# An antibody against barrier-to-autointegration factor

A leucine on one helix of barrier-to-autointegration factor, a small DNA-binding protein, lay beneath the CDR-H2 loop of the starting antibody Fv. All structures and outcomes described here were predicted by a model, and none was measured.

Target, from Schizophora: MSETTQIKKYRKFAVPVTDLPGIGNVLGRRLNEAGFYEATDVFAQYLQLRKDAKLFKEWMKHTCNASSKQATDCCNYLDYWCKECL

Starting Fv: VH: QVQLQESGPGLVKPSETLSVTCTVSGGSISIDGSRWGWIRQPPGKGLEWIGSIIDGILTLYNPSLKSRVTISVDTSKNQFSLKLSSVTAADTAVYYCARAEVHFDSSSGYPLSYSINHWGQGTLVTVSS VL: DIQMTQSPSTLSASVGDSVTITCRASQSISDNLAWYQQKPGKAPKLLIYKASNLQSGVPSRFSGSGSGTEFTLTISSLQPDDFATYYCQQIRISPYTFGQGTKLEIK

This is the structural model for those sequences.
């Protein structure tokens, strides 16, 4: 994958965290307060947790008080993206 | 034990692109969840985080440098590189490559933090006419 | 950006003294703070991670404490090898900023 193509793929995450499935205005504000402003920041966390769904969902619950459904929706989107786009 | 070594030209003219390569030995840069980064230090001054690449995929850049910076990986050579475009004298610094370690709290299962526990020796890059 | 402010900028002390270096964050970073030691011409060396955890191979006379916005590095019974520059770094919110450094000099 060329450097230009890779940069373009990750621009989809240079958007507010609220563009991620499962993250509405309330969770988005809580994430912003915790220092997570763009979807890129949340994706970085997912990757650093080695794509471990259980750890990522626990991180969301701890960090922004996400419900099980909200955490699952976000996690599934990131997992789908990693499997289909990487 | 992981070792990191920077290499690069040492002297760069203003307006050109600064390029430094980090060669990793004693371990693979392809470790899942791994975080590799660049830090610089102007002579006699403090440390500045430039950016990192996570899992060989996701780059995070210091916003102050974001428009001029690119970090890339060559897994076949076990190397990662920094390019900084349109340099000025303010970019004269020692450039360090580094690996961050994740610290887990096993009792909670929540990832704790990162720390930079492996540093290269650093390479001075001077921007001068 | 989270501003990290160290005090003092320079500290003079004698072998055998105990010293404390302070690092203040402009907003809470919980315990996401690391301390580094740097000697002239060398790369920084990790001393303390997660505010209070001693890195393997670092002498027990080094200790760290704090949470939130105020952090300290304490060096008890100073040795000649401890005269160096010390940096704190926050790792909670990108960009991962460093303090400006504290130079510990022999008196």

Antibody residues are marked HC (heavy chain) or LC (light chain) and numbered sequentially along each chain, while unmarked residues are the target's. That leucine was Leu47, flanked by Ala44, Gln48, Arg50 and Lys51. Each mutant was built on, and compared with, the best design so far, initially the starting Fv.

## CDR-H2 and its neighbours

The first mutant changed HC aspartate 55 to glutamate, HC glycine 56 to arginine, LC arginine 92 to threonine and LC isoleucine 93 to methionine. HC Asp55 had lain against Leu47 and formed a salt bridge with Lys51, and LC Ile93 had covered Gly35 and Tyr37. With these mutations present, the predicted hold loosened. No reliable pose emerged to show why.

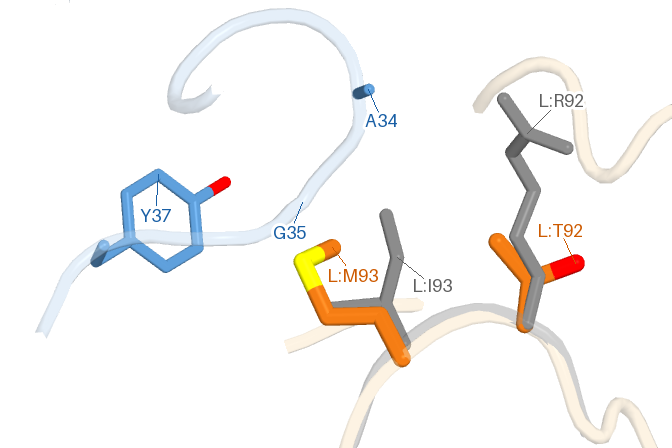
LC Arg92Thr and Ile93Met, overlaid on the earlier pose near Ala34, Gly35 and Tyr37, with old side chains gray, new ones orange and target residues blue. Throughout, dashed lines are the polar contacts of just the one model drawn; the text goes by what most predictions agree on, which may be fewer bonds.

Next came HC arginine 35 to lysine, HC isoleucine 54 to valine, HC glycine 109 to asparagine and LC isoleucine 93 to valine. HC Arg35 had hydrogen-bonded to Gln48, and HC Ile54 had covered Ala44, Leu47 and Gln48. The changes seemed to hurt predicted binding. The pose was uncertain, but shortening several contacting side chains may have thinned the interface.

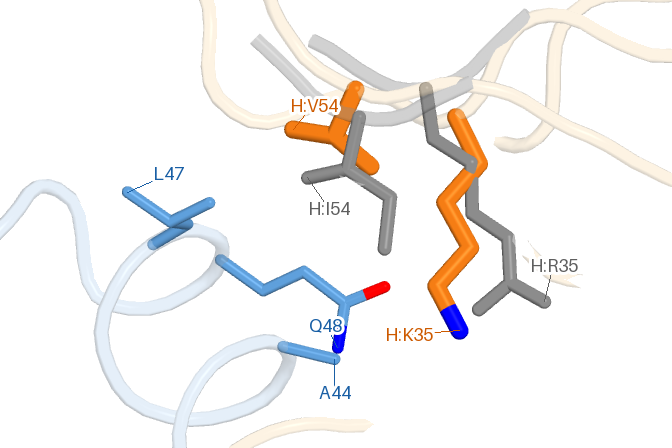
HC Ile54Val and Arg35Lys, overlaid on the earlier pose near Ala44, Leu47 and Gln48.

HC leucine 60 to lysine joined LC arginine 92 to phenylalanine and LC serine 94 to tyrosine. HC Leu60 had grazed Thr40 and Ala44, and LC Arg92 had grazed Ala34. With these applied, modelled binding was reduced, and the antibody could not be placed well enough to reveal a cause.

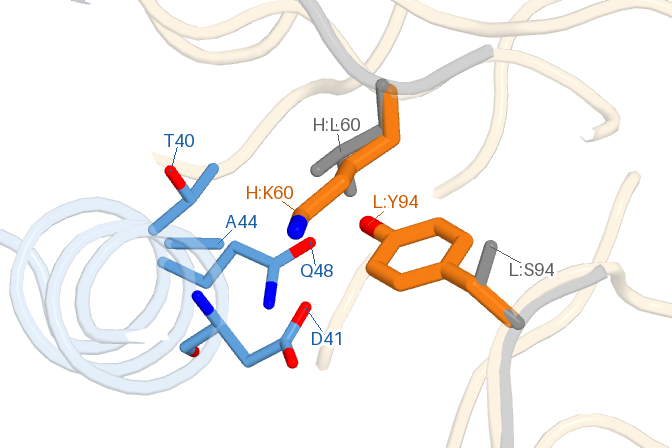
HC Leu60Lys and LC Ser94Tyr, overlaid on the earlier pose near Thr40, Asp41 and Gln48.

Another mutant took HC glycine 33 to leucine, HC arginine 35 to tyrosine and HC tyrosine 114 to histidine. The glycine had skimmed Leu47, Gln48 and Arg50, near the arginine's bond to Gln48. Given these mutations, the antibody was expected to bind worse. Crowding at the glycine was plausible, though no dependable pose supported it.

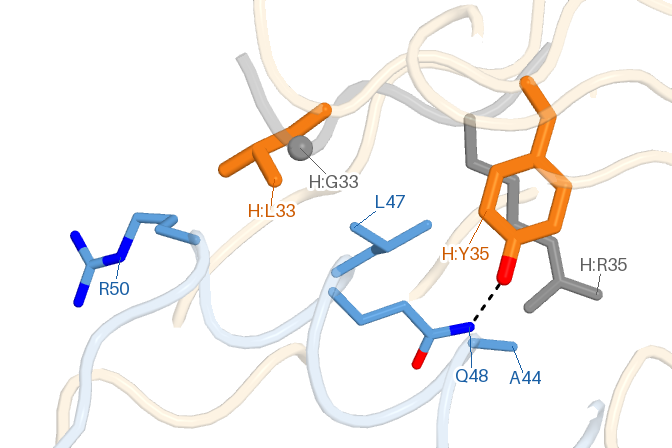
HC Gly33Leu and Arg35Tyr beside Leu47, Gln48 and Arg50.

HC aspartate 55 to glutamate, at the bridge to Lys51, was then paired with HC tyrosine 114 to glutamine, where there had been no steady contact. Here predicted binding got worse, without a trustworthy pose. Glutamate keeps the charge, so its extra length or the lost tyrosine may have mattered.

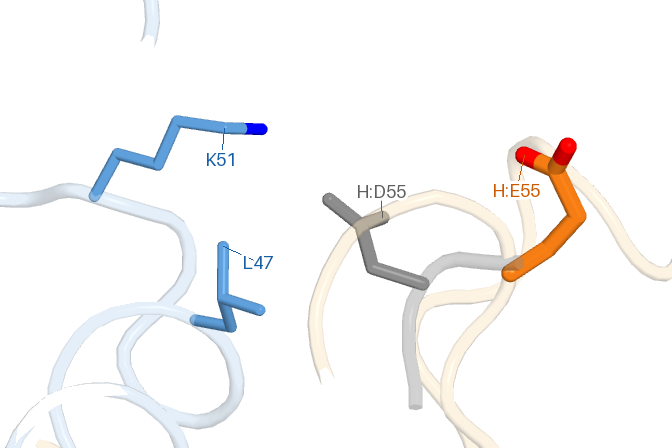
HC Asp55Glu, overlaid on the earlier pose near Leu47 and Lys51.

## The rim of the site

HC aspartate 32 to methionine, at a residue brushing Arg50 and Lys51, came with HC leucine 60 to glutamine, near Thr40 and Ala44. The pair weakened computed affinity. The pose was unresolved, but removing an acid beside two basic residues could have cost electrostatic attraction.

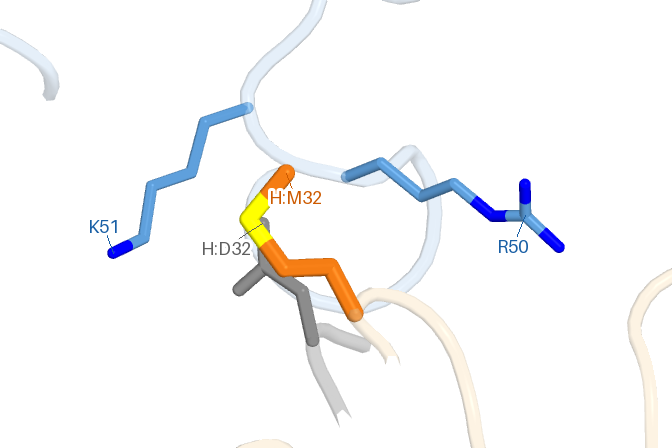
HC Asp32Met beside Arg50 and Lys51.

The same HC aspartate 32 went to glutamate, alongside HC tyrosine 110 to phenylalanine, whose ring had rested on His62. With both present, the predicted hold tightened, and this became the best design so far. HC Glu32 lay against Arg50 and bridged to Lys51, probably thanks to its longer reach. HC Phe110 contacted Glu58, Trp59 and His62. Either could have driven the gain.

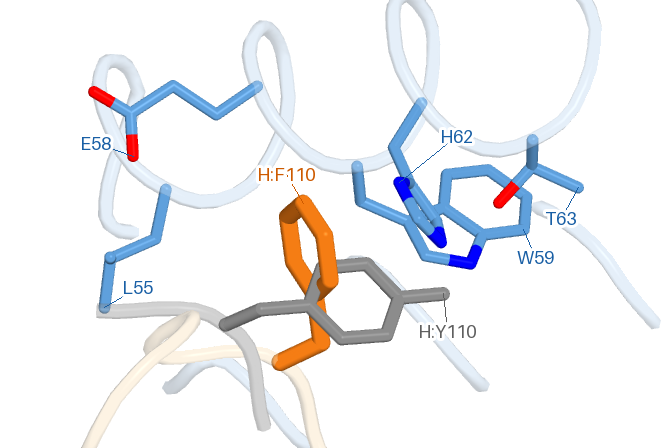
HC Tyr110Phe beside Glu58, Trp59 and His62.

LC arginine 92 to phenylalanine, at the faint contact with Ala34, was combined with LC isoleucine 93 to serine, over Gly35 and Tyr37. These seemed to help predicted binding and were carried forward. LC Phe92 settled on Ala34 and Gly35, whose small size may suit a flat ring. LC Ser93 kept its predecessor's contacts, and LC Gln27 gained a hydrogen bond to Tyr37.

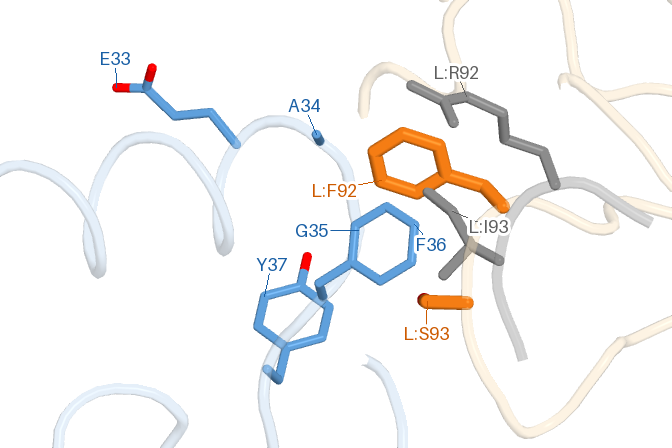
LC Arg92Phe and Ile93Ser beside Ala34, Gly35 and Tyr37.

## The Leu47–Gln48 helix and its surroundings

HC phenylalanine 110 to tyrosine, at the Glu58, Trp59 and His62 patch, accompanied HC tyrosine 114 to valine, at a light contact with Gln48. With these applied, modelled binding was greatly reduced. No reliable pose remained, and neither mutation could be singled out.

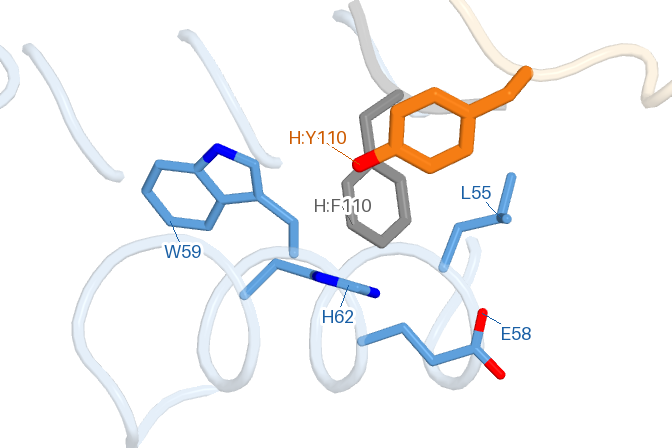
HC Phe110Tyr, overlaid on the earlier pose near Glu58, Trp59 and His62.

HC glycine 56 to phenylalanine and HC tyrosine 114 to threonine altered residues that only brushed Gln6 and Gln48, respectively. So modified, the antibody was expected to bind worse. Both faint contacts persisted and HC Leu58 gained one with Thr40, leaving the loss unexplained.

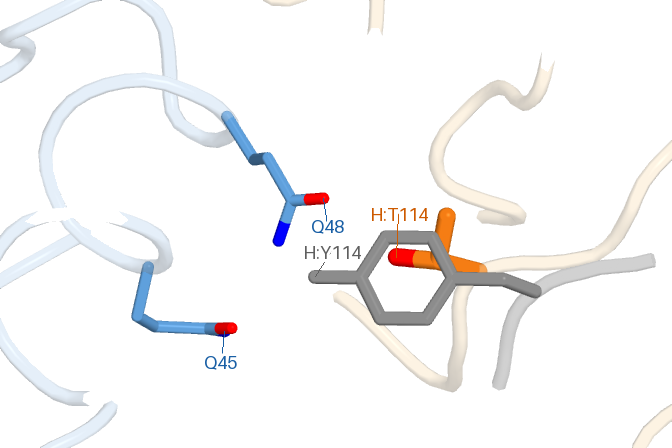
HC Tyr114Thr beside Gln45 and Gln48.

One mutant combined HC aspartate 55 to proline, HC isoleucine 57 to tyrosine, HC threonine 59 to valine and HC tyrosine 114 to phenylalanine. HC Asp55 had bridged to Lys51, while HC Ile57 had touched Leu47 and Tyr10, bonding to the latter through its backbone. Predicted binding got much worse, with no credible pose. Proline removes the charge and may have distorted the loop.

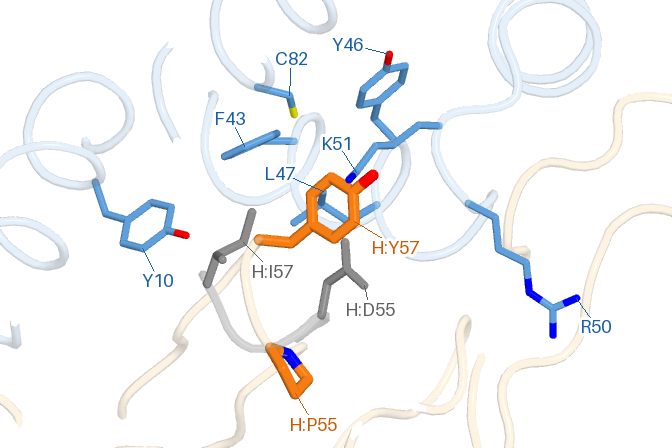
HC Ile57Tyr and Asp55Pro, overlaid on the earlier pose near Tyr10, Leu47 and Lys51.

Within CDR-H2 came HC isoleucine 53 to phenylalanine, HC aspartate 55 to threonine, HC glycine 56 to phenylalanine and HC threonine 59 to isoleucine. Only the aspartate had made firm contact, with Leu47 and Lys51. The set sharply weakened computed affinity and left the pose unsettled. The missing acid and added bulk were both suspects.

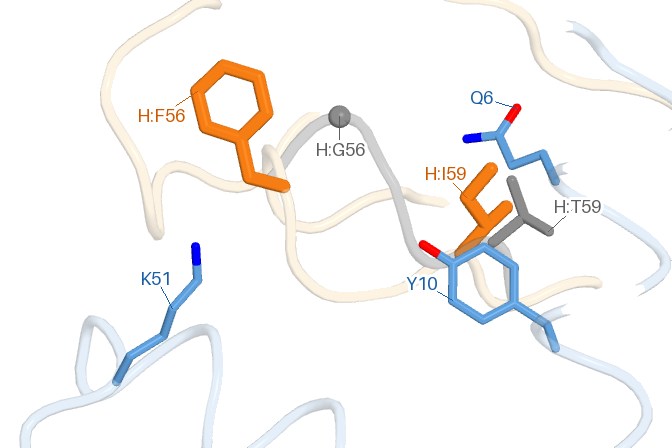
HC Thr59Ile and Gly56Phe, overlaid on the earlier pose near Gln6, Tyr10 and Lys51.

HC glycine 33 to leucine and HC isoleucine 54 to valine both fell at residues facing Leu47 and Gln48. With them present, the predicted hold loosened. HC Val54 kept the old contacts, but HC Glu32 switched its bridge from Lys51 to Arg50, and HC Arg35 lost its bond to Gln48. The leucine may have nudged CDR-H1 out of place.

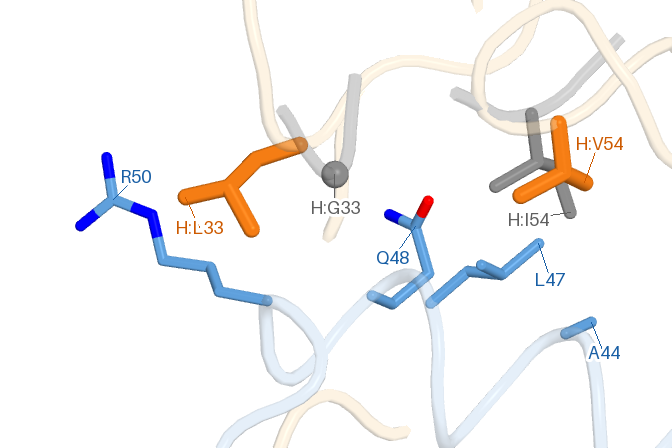
HC Ile54Val and Gly33Leu beside Ala44, Leu47, Gln48 and Arg50.

## Asp41 and the CDR-H3 face

HC glycine 56 to arginine and HC phenylalanine 104 to leucine, at faint contacts with Gln6 and Leu49, joined LC serine 93 to asparagine, over Gly35 and Tyr37. The changes seemed to help predicted binding and were kept. Neither new HC residue touched the target steadily. LC Asn93 hydrogen-bonded to Asp41 and the Gly35 backbone, making its amide a likely contributor.

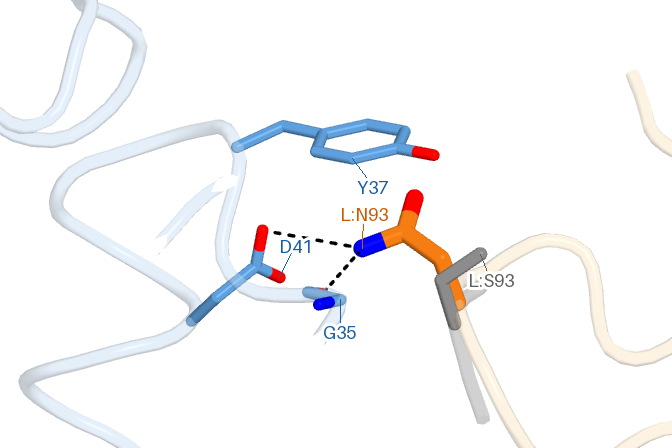
LC Ser93Asn beside Gly35, Tyr37 and Asp41.

The next mutant had HC arginine 35 to glutamate, HC valine 102 to proline, HC phenylalanine 110 to tyrosine and HC leucine 112 to isoleucine. The arginine and valine had contacted Gln48, and the phenylalanine Glu58, Trp59 and His62. With these applied, modelled binding was enhanced, and all were retained.

HC Glu35 still bonded to Gln48, whose amide can donate or accept hydrogen bonds. HC Pro102 lost contact and HC Tyr110 only skimmed Leu55 and Glu58, while HC Leu58 gained Thr40 and LC Phe92 gained Glu33. These contacts hardly explained the gain, though proline may have stiffened CDR-H3.

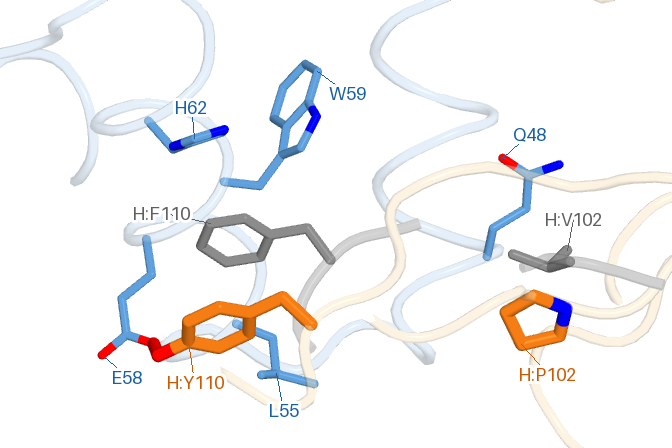
HC Phe110Tyr and Val102Pro near Gln48, Leu55, Glu58 and Trp59.

HC leucine 60 to lysine and LC serine 94 to tyrosine returned, now with HC glycine 109 to proline. Only the leucine had touched the target, lightly, at Thr40. Given these, the antibody was expected to bind better, and it became the best design so far.

HC Lys60 hydrogen-bonded to Thr40 and bridged to Asp41, HC Pro109 rested on Leu55, and LC Tyr94 grazed Asp41, Ala44 and Gln48. The charge pair and added packing probably outweighed the contacts HC Ile54 lost with Ala44 and Gln48. The same lysine and tyrosine had earlier been in a losing mutant, so context apparently mattered.

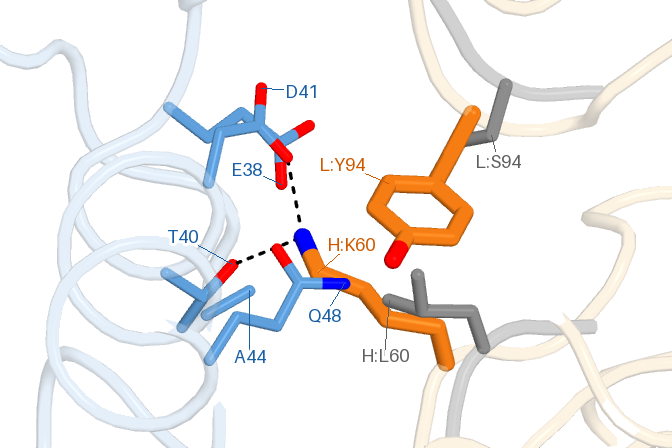
HC Leu60Lys and LC Ser94Tyr beside Thr40, Asp41, Ala44 and Gln48.

HC tyrosine 114 to histidine, at a ring now resting on Gln48, came with LC asparagine 93 to tyrosine, at the bonds to Gly35 and Asp41. Predicted binding got far worse. LC Tyr93 still bonded to Asp41 but not Gly35, and HC His114 only brushed Gln48. LC Gln27 lost Tyr37 and HC Pro109 lost Leu55, suggesting a wider disturbance.

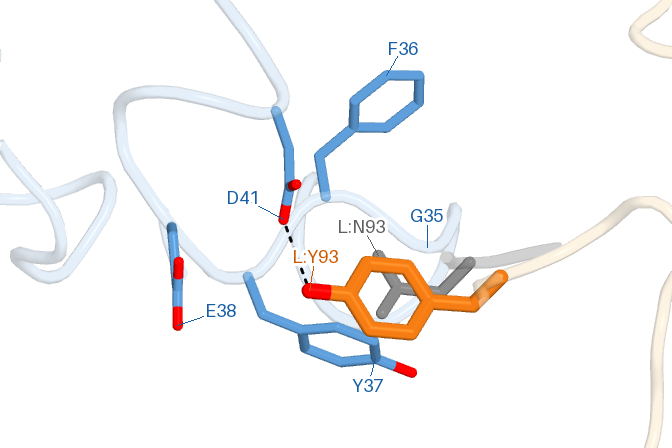
LC Asn93Tyr beside Gly35, Tyr37 and Asp41.

HC glutamate 32 to leucine, HC tyrosine 110 to leucine, HC tyrosine 114 to proline and LC tyrosine 94 to threonine came together. The glutamate had bridged to Lys51, HC Tyr110 had covered Leu49, Leu55 and Trp59, and the other tyrosines had met Gln48. The set greatly weakened computed affinity. The pose shifted, both bridges to Lys51 vanished, and HC Leu110 kept only Trp59. Lost charge and aromatic surface probably both contributed.

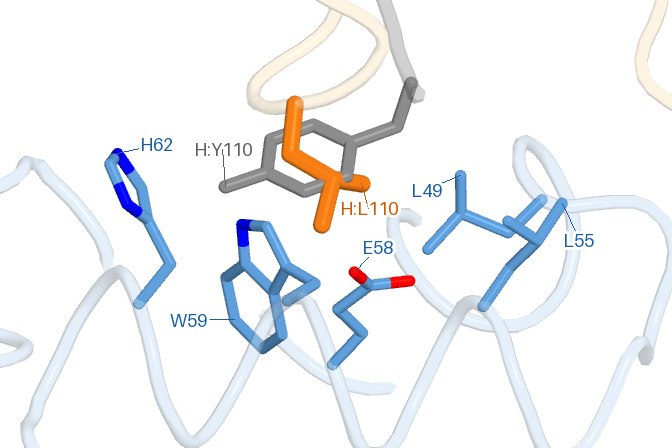
HC Tyr110Leu beside Leu49, Leu55 and Trp59.

## What the target wants

The best design overall was the mutant that added HC Lys60, HC Pro109 and LC Tyr94, with a confidently modelled interface and far better predicted binding than the start.

Final Fv: VH: QVQLQESGPGLVKPSETLSVTCTVSGGSISIEGSEWGWIRQPPGKGLEWIGSIIDRILTKYNPSLKSRVTISVDTSKNQFSLKLSSVTAADTAVYYCARAEPHLDSSSPYPISYSINHWGQGTLVTVSS VL: DIQMTQSPSTLSASVGDSVTITCRASQSISDNLAWYQQKPGKAPKLLIYKASNLQSGVPSRFSGSGSGTEFTLTISSLQPDDFATYYCQQIFNYPYTFGQGTKLEIK

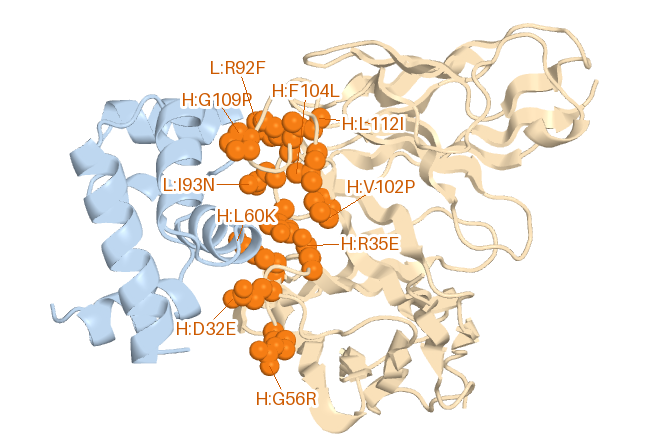
The final complex, with the target pale blue, the binder pale orange and side chains that differ from the start as orange spheres.

The predictions favored a hydrophobic core, with HC Ile54, Ile57 and Leu58 around Leu47 and Phe43. Complementary charges flanked it: HC Glu32 and Asp55 for Lys51, and HC Lys60 for Asp41. Gln48 took a hydrogen-bond partner at HC 35 and the ring of HC Tyr114. The Leu55 and Trp59 patch suited HC Pro109 and an aromatic at HC 110. Around Gly35 and Tyr37, the predictions favored a ring at LC 92 and a compact amide at LC 93.

They argued against replacing HC Asp55 or HC Tyr114, removing the acid at HC 32, and adding bulk at HC 33 or LC 93. No mutation was tried alone, so each preference remains an inference from combinations.